The regulatory domain of a Bacillaceae alpha-isopropylmalate synthase poses a mixed chemical problem at this site: strands carrying charged and polar side chains lie beside a helix that combines aliphatic and amide groups, and a nanobody has to make up for the water it displaces from both. All the structures here are computed, so every effect on binding is a prediction rather than a measurement.

Target: MKYYSDNFYELIDLQVISNPIFPSASVKIKKGNQIFMSSTFGSGPIDALYSSIKEIIDLDIKLLEYKIRSVSRGKEALGKVKLQVDYKGEKYIAKTTDTDVIKSSALAYINVVNSNVVGNLLPV

Starting nanobody: EVQLQESGGGLVQAGGSLRLSCAASGRTSSINNMGWFRQAPGKEREFVAEIYVGIPTAYYADSVKGRFTISRDNAKNTVYLQMNSLKPEDTAVYYCAAETVYDDDYSYWGQGTQVTVSS

Predicted complex (target, then binder):
Amino acid sequence: MKYYSDNFYELIDLQVISNPIFPSASVKIKKGNQIFMSSTFGSGPIDALYSSIKEIIDLDIKLLEYKIRSVSRGKEALGKVKLQVDYKGEKYIAKTTDTDVIKSSALAYINVVNSNVVGNLLPV
Amino acid sequence: EVQLQESGGGLVQAGGSLRLSCAASGRTSSINNMGWFRQAPGKEREFVAEIYVGIPTAYYADSVKGRFTISRDNAKNTVYLQMNSLKPEDTAVYYCAAETVYDDDYSYWGQGTQVTVSS
Repeated sequence: MKYYSDNFYELIDLQVISNPIFPSASVKIKKGNQIFMSSTFGSGPIDALYSSIKEIIDLDIKLLEYKIRSVSRGKEALGKVKLQVDYKGEKYIAKTTDTDVIKSSALAYINVVNSNVVGNLLPV
Repeated sequence: EVQLQESGGGLVQAGGSLRLSCAASGRTSSINNMGWFRQAPGKEREFVAEIYVGIPTAYYADSVKGRFTISRDNAKNTVYLQMNSLKPEDTAVYYCAAETVYDDDYSYWGQGTQVTVSS
């Protein structure tokens, strides 16, 4: 069941290895009825994660700002990720929360893509 | 710049269902997430549920998991809270809230709608 449209990306699963020598990430992402998987290395775990997502979502998105902070929802401490990107000369922001900050980071990237490629969020 | 209008509150018997609506207007394209909070007399306002614009992610307070469902209609900028299996403990004023991409937390609030669950 789609939340927005058939062109929306949906994070299915991820794995991030924070190895100090070879940070790496794998992601499984759905678009419509198709499943895509990618694995990459990066200079850090978040860089690897975003590189893996970029292999599937082949858009010229440049990361301008990545911030995390802790927030509370009831008894749970959540990692809130704020992502600011440049896409075709415009700046966009998306925020997500999750108990897993790595998952929150992937969801923030997916959110900014869905909102600006197939959605209606205003640029910054 | 964002205005929120709740509706759908009322009196319902325990075990019953109620659907709240929250229509957003104004600068709605800046909304990142929307949520529902509630406040019973003499208690602090508490989180109930929230939903994000660009991903199919929703979060619920433990006390409502499995009974309440938050959903969003992007075309109408409207968020719903379907409340099933209602209990007297759910009696409260329910507030819709929105957080924009520019805010650090929820900064826009509706006036609230009363939900009363009788035994």

Numbering is sequential along each chain, with no antibody scheme applied. Each step mutates the reference, the best design so far, and its mutations carry forward only if they improve on it.

Step 1, Y52L+D104L, is predicted to impair binding severely. In the starting design, CDR2 residue Y52 rests against target K95 and T96 and hydrogen-bonds to T97, while the backbone of D104 in CDR3 bonds to target R69 and K80. Leucine cannot replace the tyrosine hydroxyl, but the mutant has no reliable placement on the target, so the cause stays uncertain.

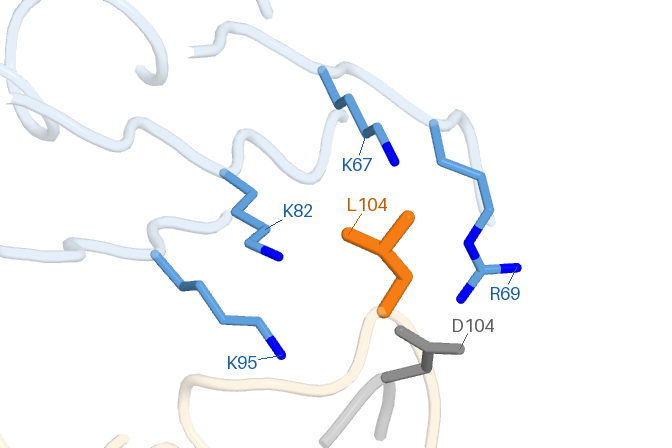
D104L near target K67, R69, K82 and K95, with the old side chain gray, the new one orange and target residues blue. Throughout, dashed lines are the polar contacts of just the one model drawn; the text goes by what most predictions agree on, which may be fewer bonds.

Step 2, I55F+T100A, is strongly disfavored by the calculation. I55 in CDR2 fits between target strand residue T96 and helix residues L107, I110 and N111, and T100 in CDR3 binds target K95 through its backbone. A phenyl ring may be too bulky at 55, though there is no trustworthy complex in which to check.

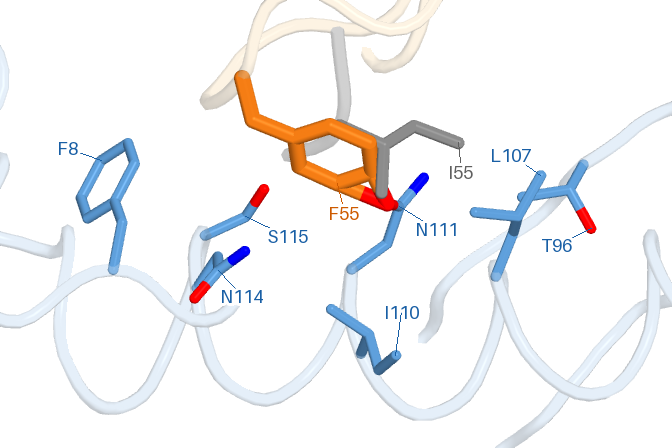
I55F among target T96, L107, I110 and N111.

With S29D+V101Y in step 3, the modelled interface deteriorates. S29 in CDR1 only grazes target L121, and aspartate keeps no lasting contact. In CDR3, tyrosine leans on target I93 just as valine does. These small differences do not explain the loss.

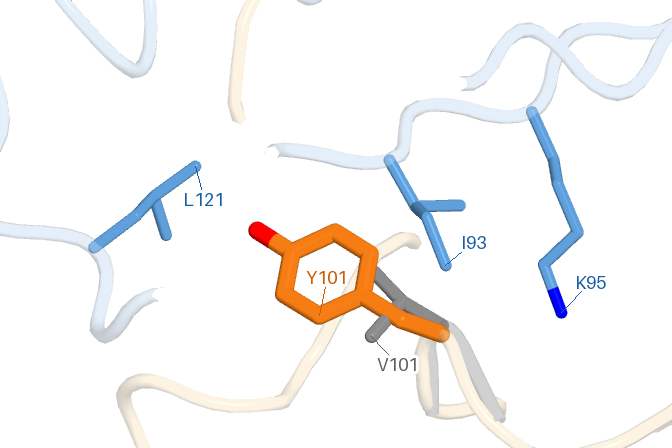
V101Y beside target I93, K95 and L121.

Step 4 changes CDR1 with R27H+N32S and is predicted to impair binding. Neither residue at 27 engages the target steadily. N32, however, lies against target K95 and hydrogen-bonds to its backbone, whereas serine hardly reaches it; binder E99 also stops packing against that lysine. Serine is probably too short for this position.

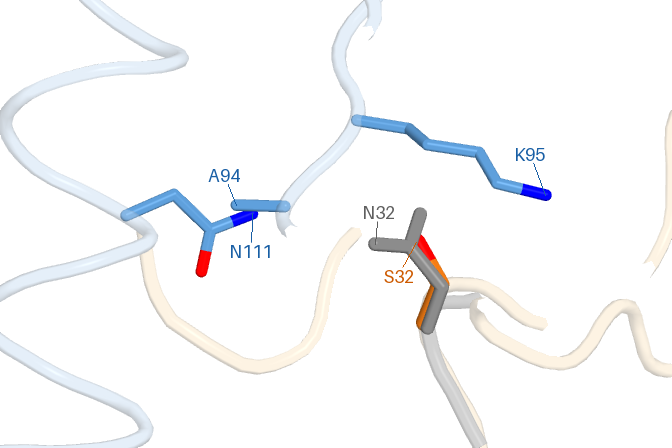
N32S with target A94, K95 and N111.

In step 5, Y59F+V101D, the modelled interface deteriorates sharply. Without its hydroxyl, CDR2 residue 59 loses hydrogen bonds to target D98 and the T97 backbone and settles against L78. D101 still meets target I93, putting a carboxylate beside a hydrocarbon side chain. Either the lost polar group or the poorly solvated charge could be responsible.

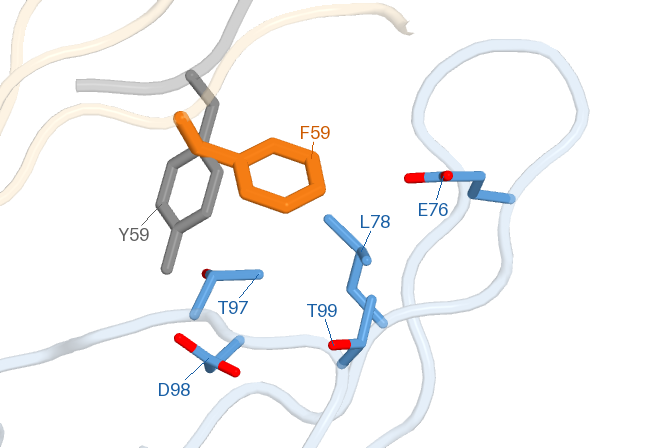
Y59F near target L78, T97 and D98.

Step 6, T100H+Y106V in CDR3, is disfavored by the calculation. Histidine preserves the backbone bond to target K95, while valine gives up a glancing contact with target R73, against which binder E50 also stops packing. CDR2 actually gains contacts with target Y4 and T97, so the contacts offer no clear explanation.

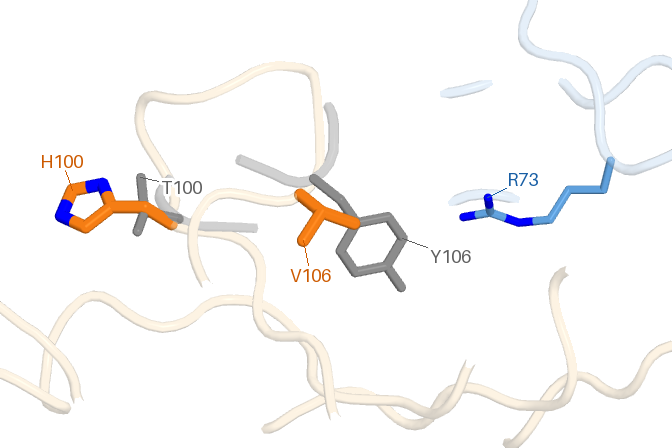
T100H+Y106V with target R73.

R27K+Y52T, step 7, is predicted to impair binding. Position 27 still has no steady partner. Threonine at 52 merely brushes target K95 and N111, losing the ring's packing and the bond to T97, and the backbone of binder G54 lets go of target N111. The likely lesson is that a hydroxyl needs the ring's reach to be useful here.

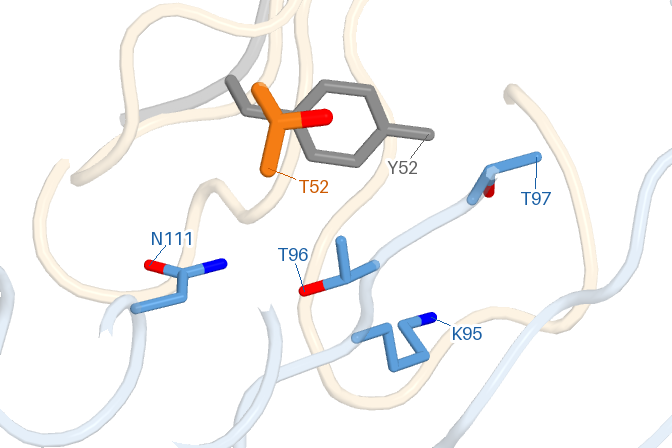
Y52T facing target K95, T96, T97 and N111.

Step 8 introduces G54W+T57S in CDR2; the modelled interface improves, and this becomes the reference. Glycine offers only backbone bonds, to target N111 and N114. Tryptophan keeps the latter and spreads its indole across target Y3, F8, N114, S115 and G119. Residue 57 skims target L107 before and after, so the newly covered surface at 54 is the likelier source, although the mutations are not separated. Elsewhere, binder N32 gains a bond to target N111, binder Y52 bonds to the target T97 backbone, and binder P56 meets target E10.

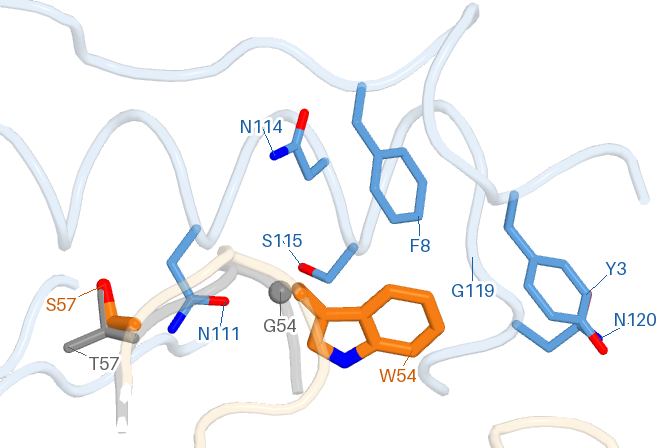
G54W+T57S with target Y3, F8, N114, S115 and G119.

Step 9 adds N32Q+P56R, which is favored by the calculation and joins the reference. Glutamine retains the hydrogen bonds to target N111 and the K95 backbone, though it no longer packs against K95. Arginine turns proline's simple contact with target E10 into a salt bridge, a plausible source of the gain. Binder Y59 also picks up packing against target R73 and T99, and the backbone of binder V101 bonds to target K95.

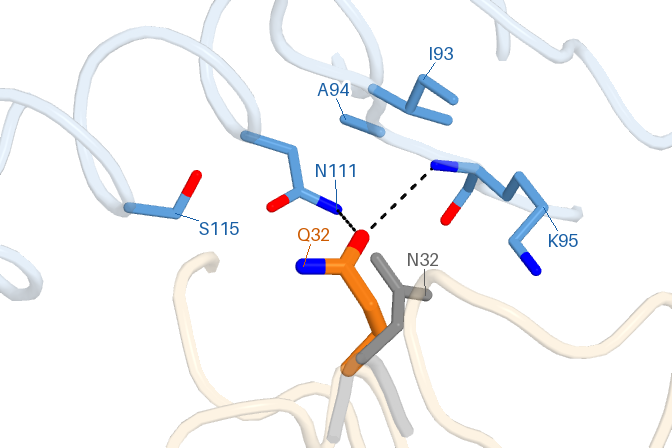
N32Q among target I93, A94, K95, N111 and S115.

For E50K+I55V in step 10, the prediction is greatly impaired binding. E50 in CDR2 lies along target R73 and forms a salt bridge with it; lysine instead brings a positive charge up to the arginine. Valine at 55 keeps the target helix contacts but no longer reaches T96, and binder Y59 shifts from target R73, E76 and L78 toward T97 and D98. Charge repulsion looks like the larger problem.

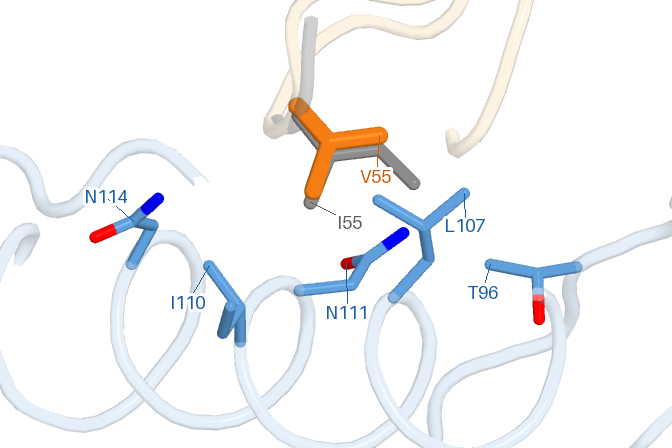
I55V against target T96, L107, I110 and N111.

Step 11, Q32P+Y52K, is heavily disfavored by the calculation. In the reference, both binder residues hydrogen-bond to the backbone of one target strand, Q32 at K95 and Y52 at T97. Proline has no donor to offer, and lysine replaces a flat ring with a flexible cation. The hold on that strand may fail, but the mutant's position is too uncertain to read new contacts.

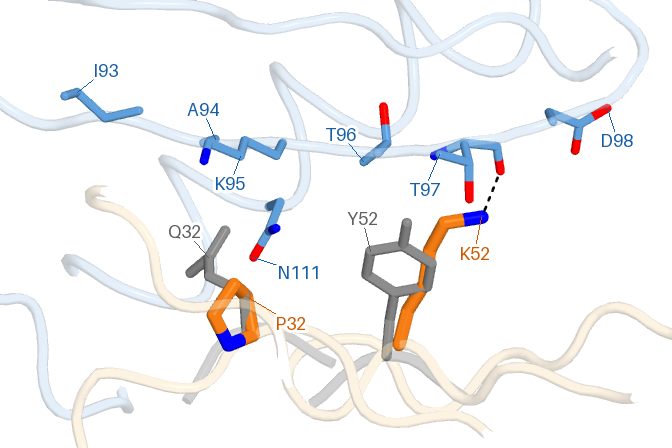
Q32P+Y52K along target I93 to D98, with N111.

R56K+Y59H in step 12 leaves predicted binding about the same, and the reference stands. Lysine maintains the salt bridge to target E10, suggesting that either cation serves. Histidine trades tyrosine's contacts with target R73, E76, L78 and T99 for packing against T97 and a bond to its backbone, apparently an even exchange.

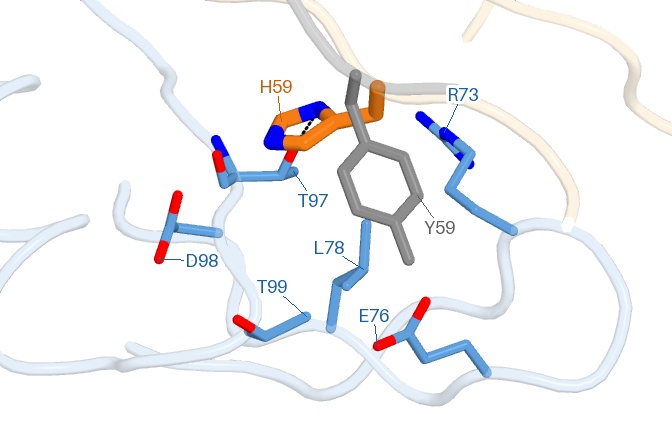
Y59H near target R73, E76, L78, T97 and T99.

With E50R+D104S in step 13, the modelled interface deteriorates badly. Again a cation faces target R73 where there was a salt bridge, and new packing against T97 does not appear to compensate. The backbone at binder 104 keeps its bond to target K80 but loses R69, while Y52, I55 and Y59 in CDR2 each shed a contact. Alongside step 10, this suggests that position 50 needs its negative charge.

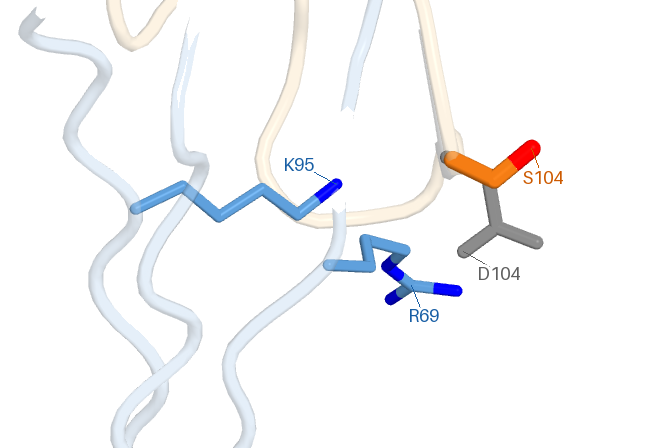
D104S beside target R69 and K95.

Step 14, W54G+S57T, restores two starting residues and is predicted to impair binding greatly. Glycine regains the backbone bond to target N111 but surrenders all the indole's packing, and residue 57 loses its faint touch on target L107. Binder Y52 and I55 also lose contacts with the target strand. A side chain at 54 may therefore help seat the whole loop.

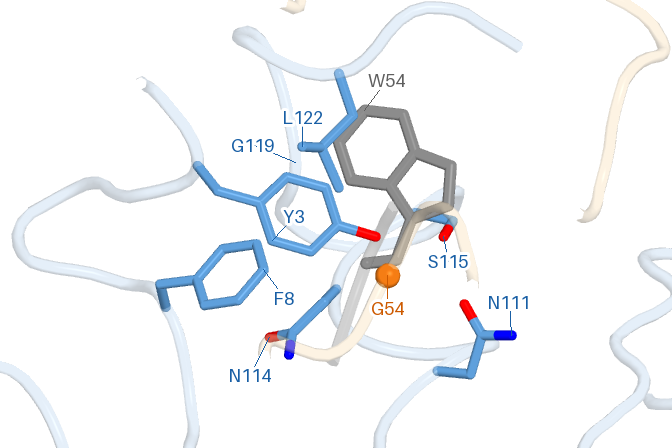
W54G with target Y3, F8, N111, N114 and S115.

After W54A+Y59K in step 15, the modelled interface is about as good as before, so the reference is unchanged. Alanine misses target Y3 and F8 but, unlike glycine, still nestles against N114 and S115. Lysine at 59 leaves tyrosine's partners for a salt bridge with target D98. Either a methyl group supplies much of what position 54 needs, or the new ion pair offsets the missing ring.

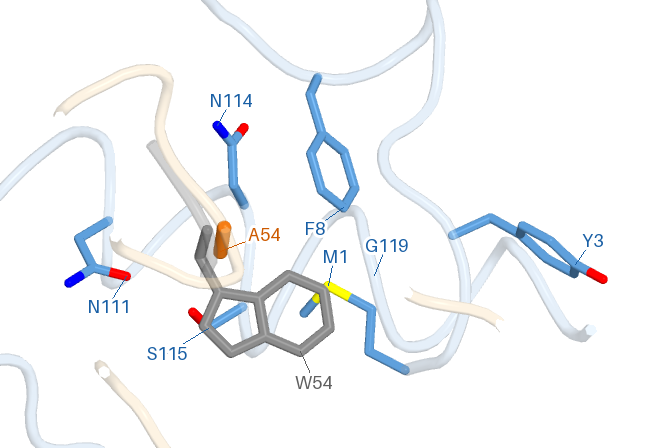
W54A near target Y3, F8, N114 and S115.

Step 16, Y52R+W54F, is strongly disfavored by the calculation. Arginine keeps the bond to the target T97 backbone and pairs with D98, but abandons the packing against T96. Salt bridges from binder R56 to target E10 and from binder E99 to target K95 disappear too. Phenylalanine covers much of tryptophan's footprint, including target F8, N114 and S115, so suspicion falls mainly on position 52.

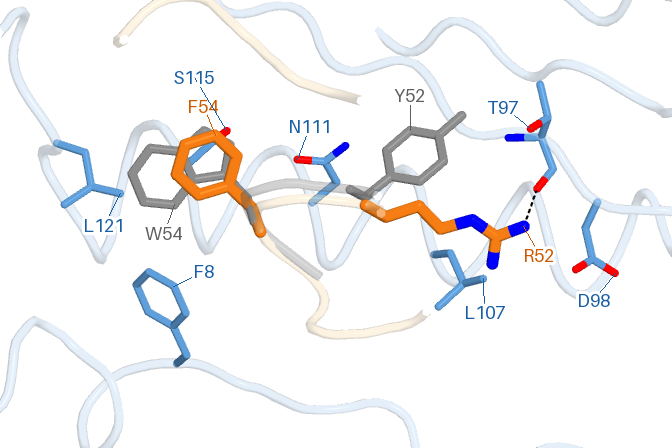
Y52R+W54F among target F8, T97, D98, S115 and L121.

Step 17, W54F+T100S, is predicted to improve binding and becomes the reference. Phenylalanine exchanges target Y3 and G119 for L121, keeping F8, S115 and N114, including the backbone bond to the last. Serine at 100 loses the backbone bond to target K95, and binder I55, Y59 and E99 each drop a contact. Meanwhile binder Q32 gains packing against target A94 and hydrogen bonds to S115 and the I93 backbone. Neither mutation can take sole credit, but W54F is evidently acceptable here, which further implicates Y52R in step 16.

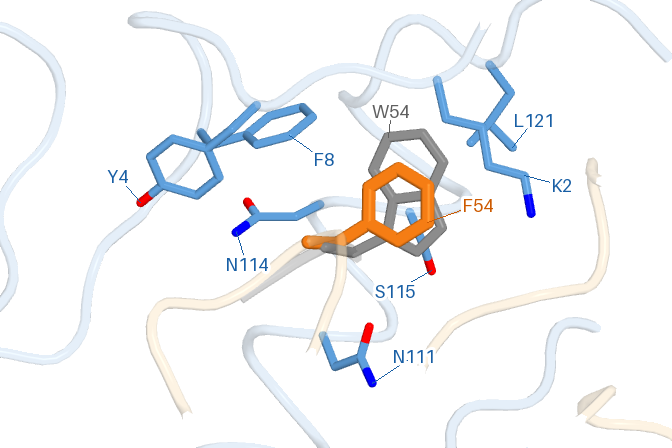
W54F against target F8, N114, S115 and L121.

The best design overall is that of step 17, carrying N32Q+G54F+P56R+T57S+T100S relative to the start. Its complex is modelled with confidence, and its predicted binding is far better than the starting nanobody's.

Final nanobody: EVQLQESGGGLVQAGGSLRLSCAASGRTSSIQNMGWFRQAPGKEREFVAEIYVFIRSAYYADSVKGRFTISRDNAKNTVYLQMNSLKPEDTAVYYCAAESVYDDDYSYWGQGTQVTVSS

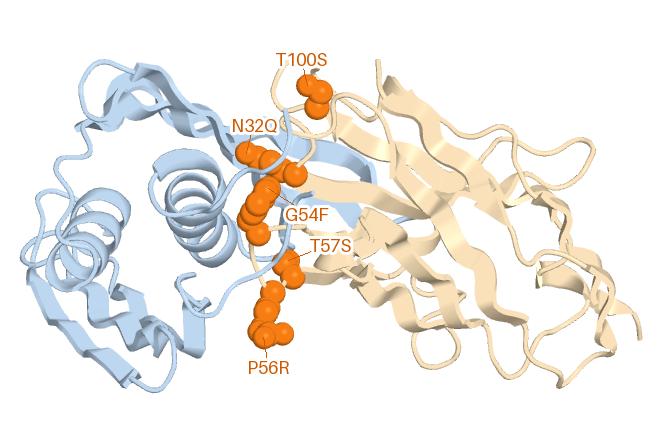
The final complex, with the target pale blue, the binder pale orange and side chains that differ from the start as orange spheres.

The predictions favor a binder that holds the target's strand and helix together, although the paired mutations make each individual preference an inference. An amide at binder 32, glutamine in the best design, links the strand backbone to target N111 and S115. Tyrosine at 52 lies on target T96 and bonds to the T97 backbone, while isoleucine at 55 suits the helix around target L107 and I110. Position 54 wants a side chain against target N114 and S115, with aromatic rings reaching on to F8. Around this core, the favored charges are complementary: binder E50 with target R73, a cation at binder 56 with target E10, and binder E99 with target K80. The CDR3 backbone adds bonds to target R69, K80 and K95, and binder 59 accommodates tyrosine, histidine or lysine, all capable of polar contacts.

On the binder, the calculations argue against a positive charge at 50, replacing the tyrosine at 52, and glycine at 54. More tentatively, they discourage serine or proline at 32, resizing I55, phenylalanine at 59, aspartate or tyrosine at 101, and replacing D104.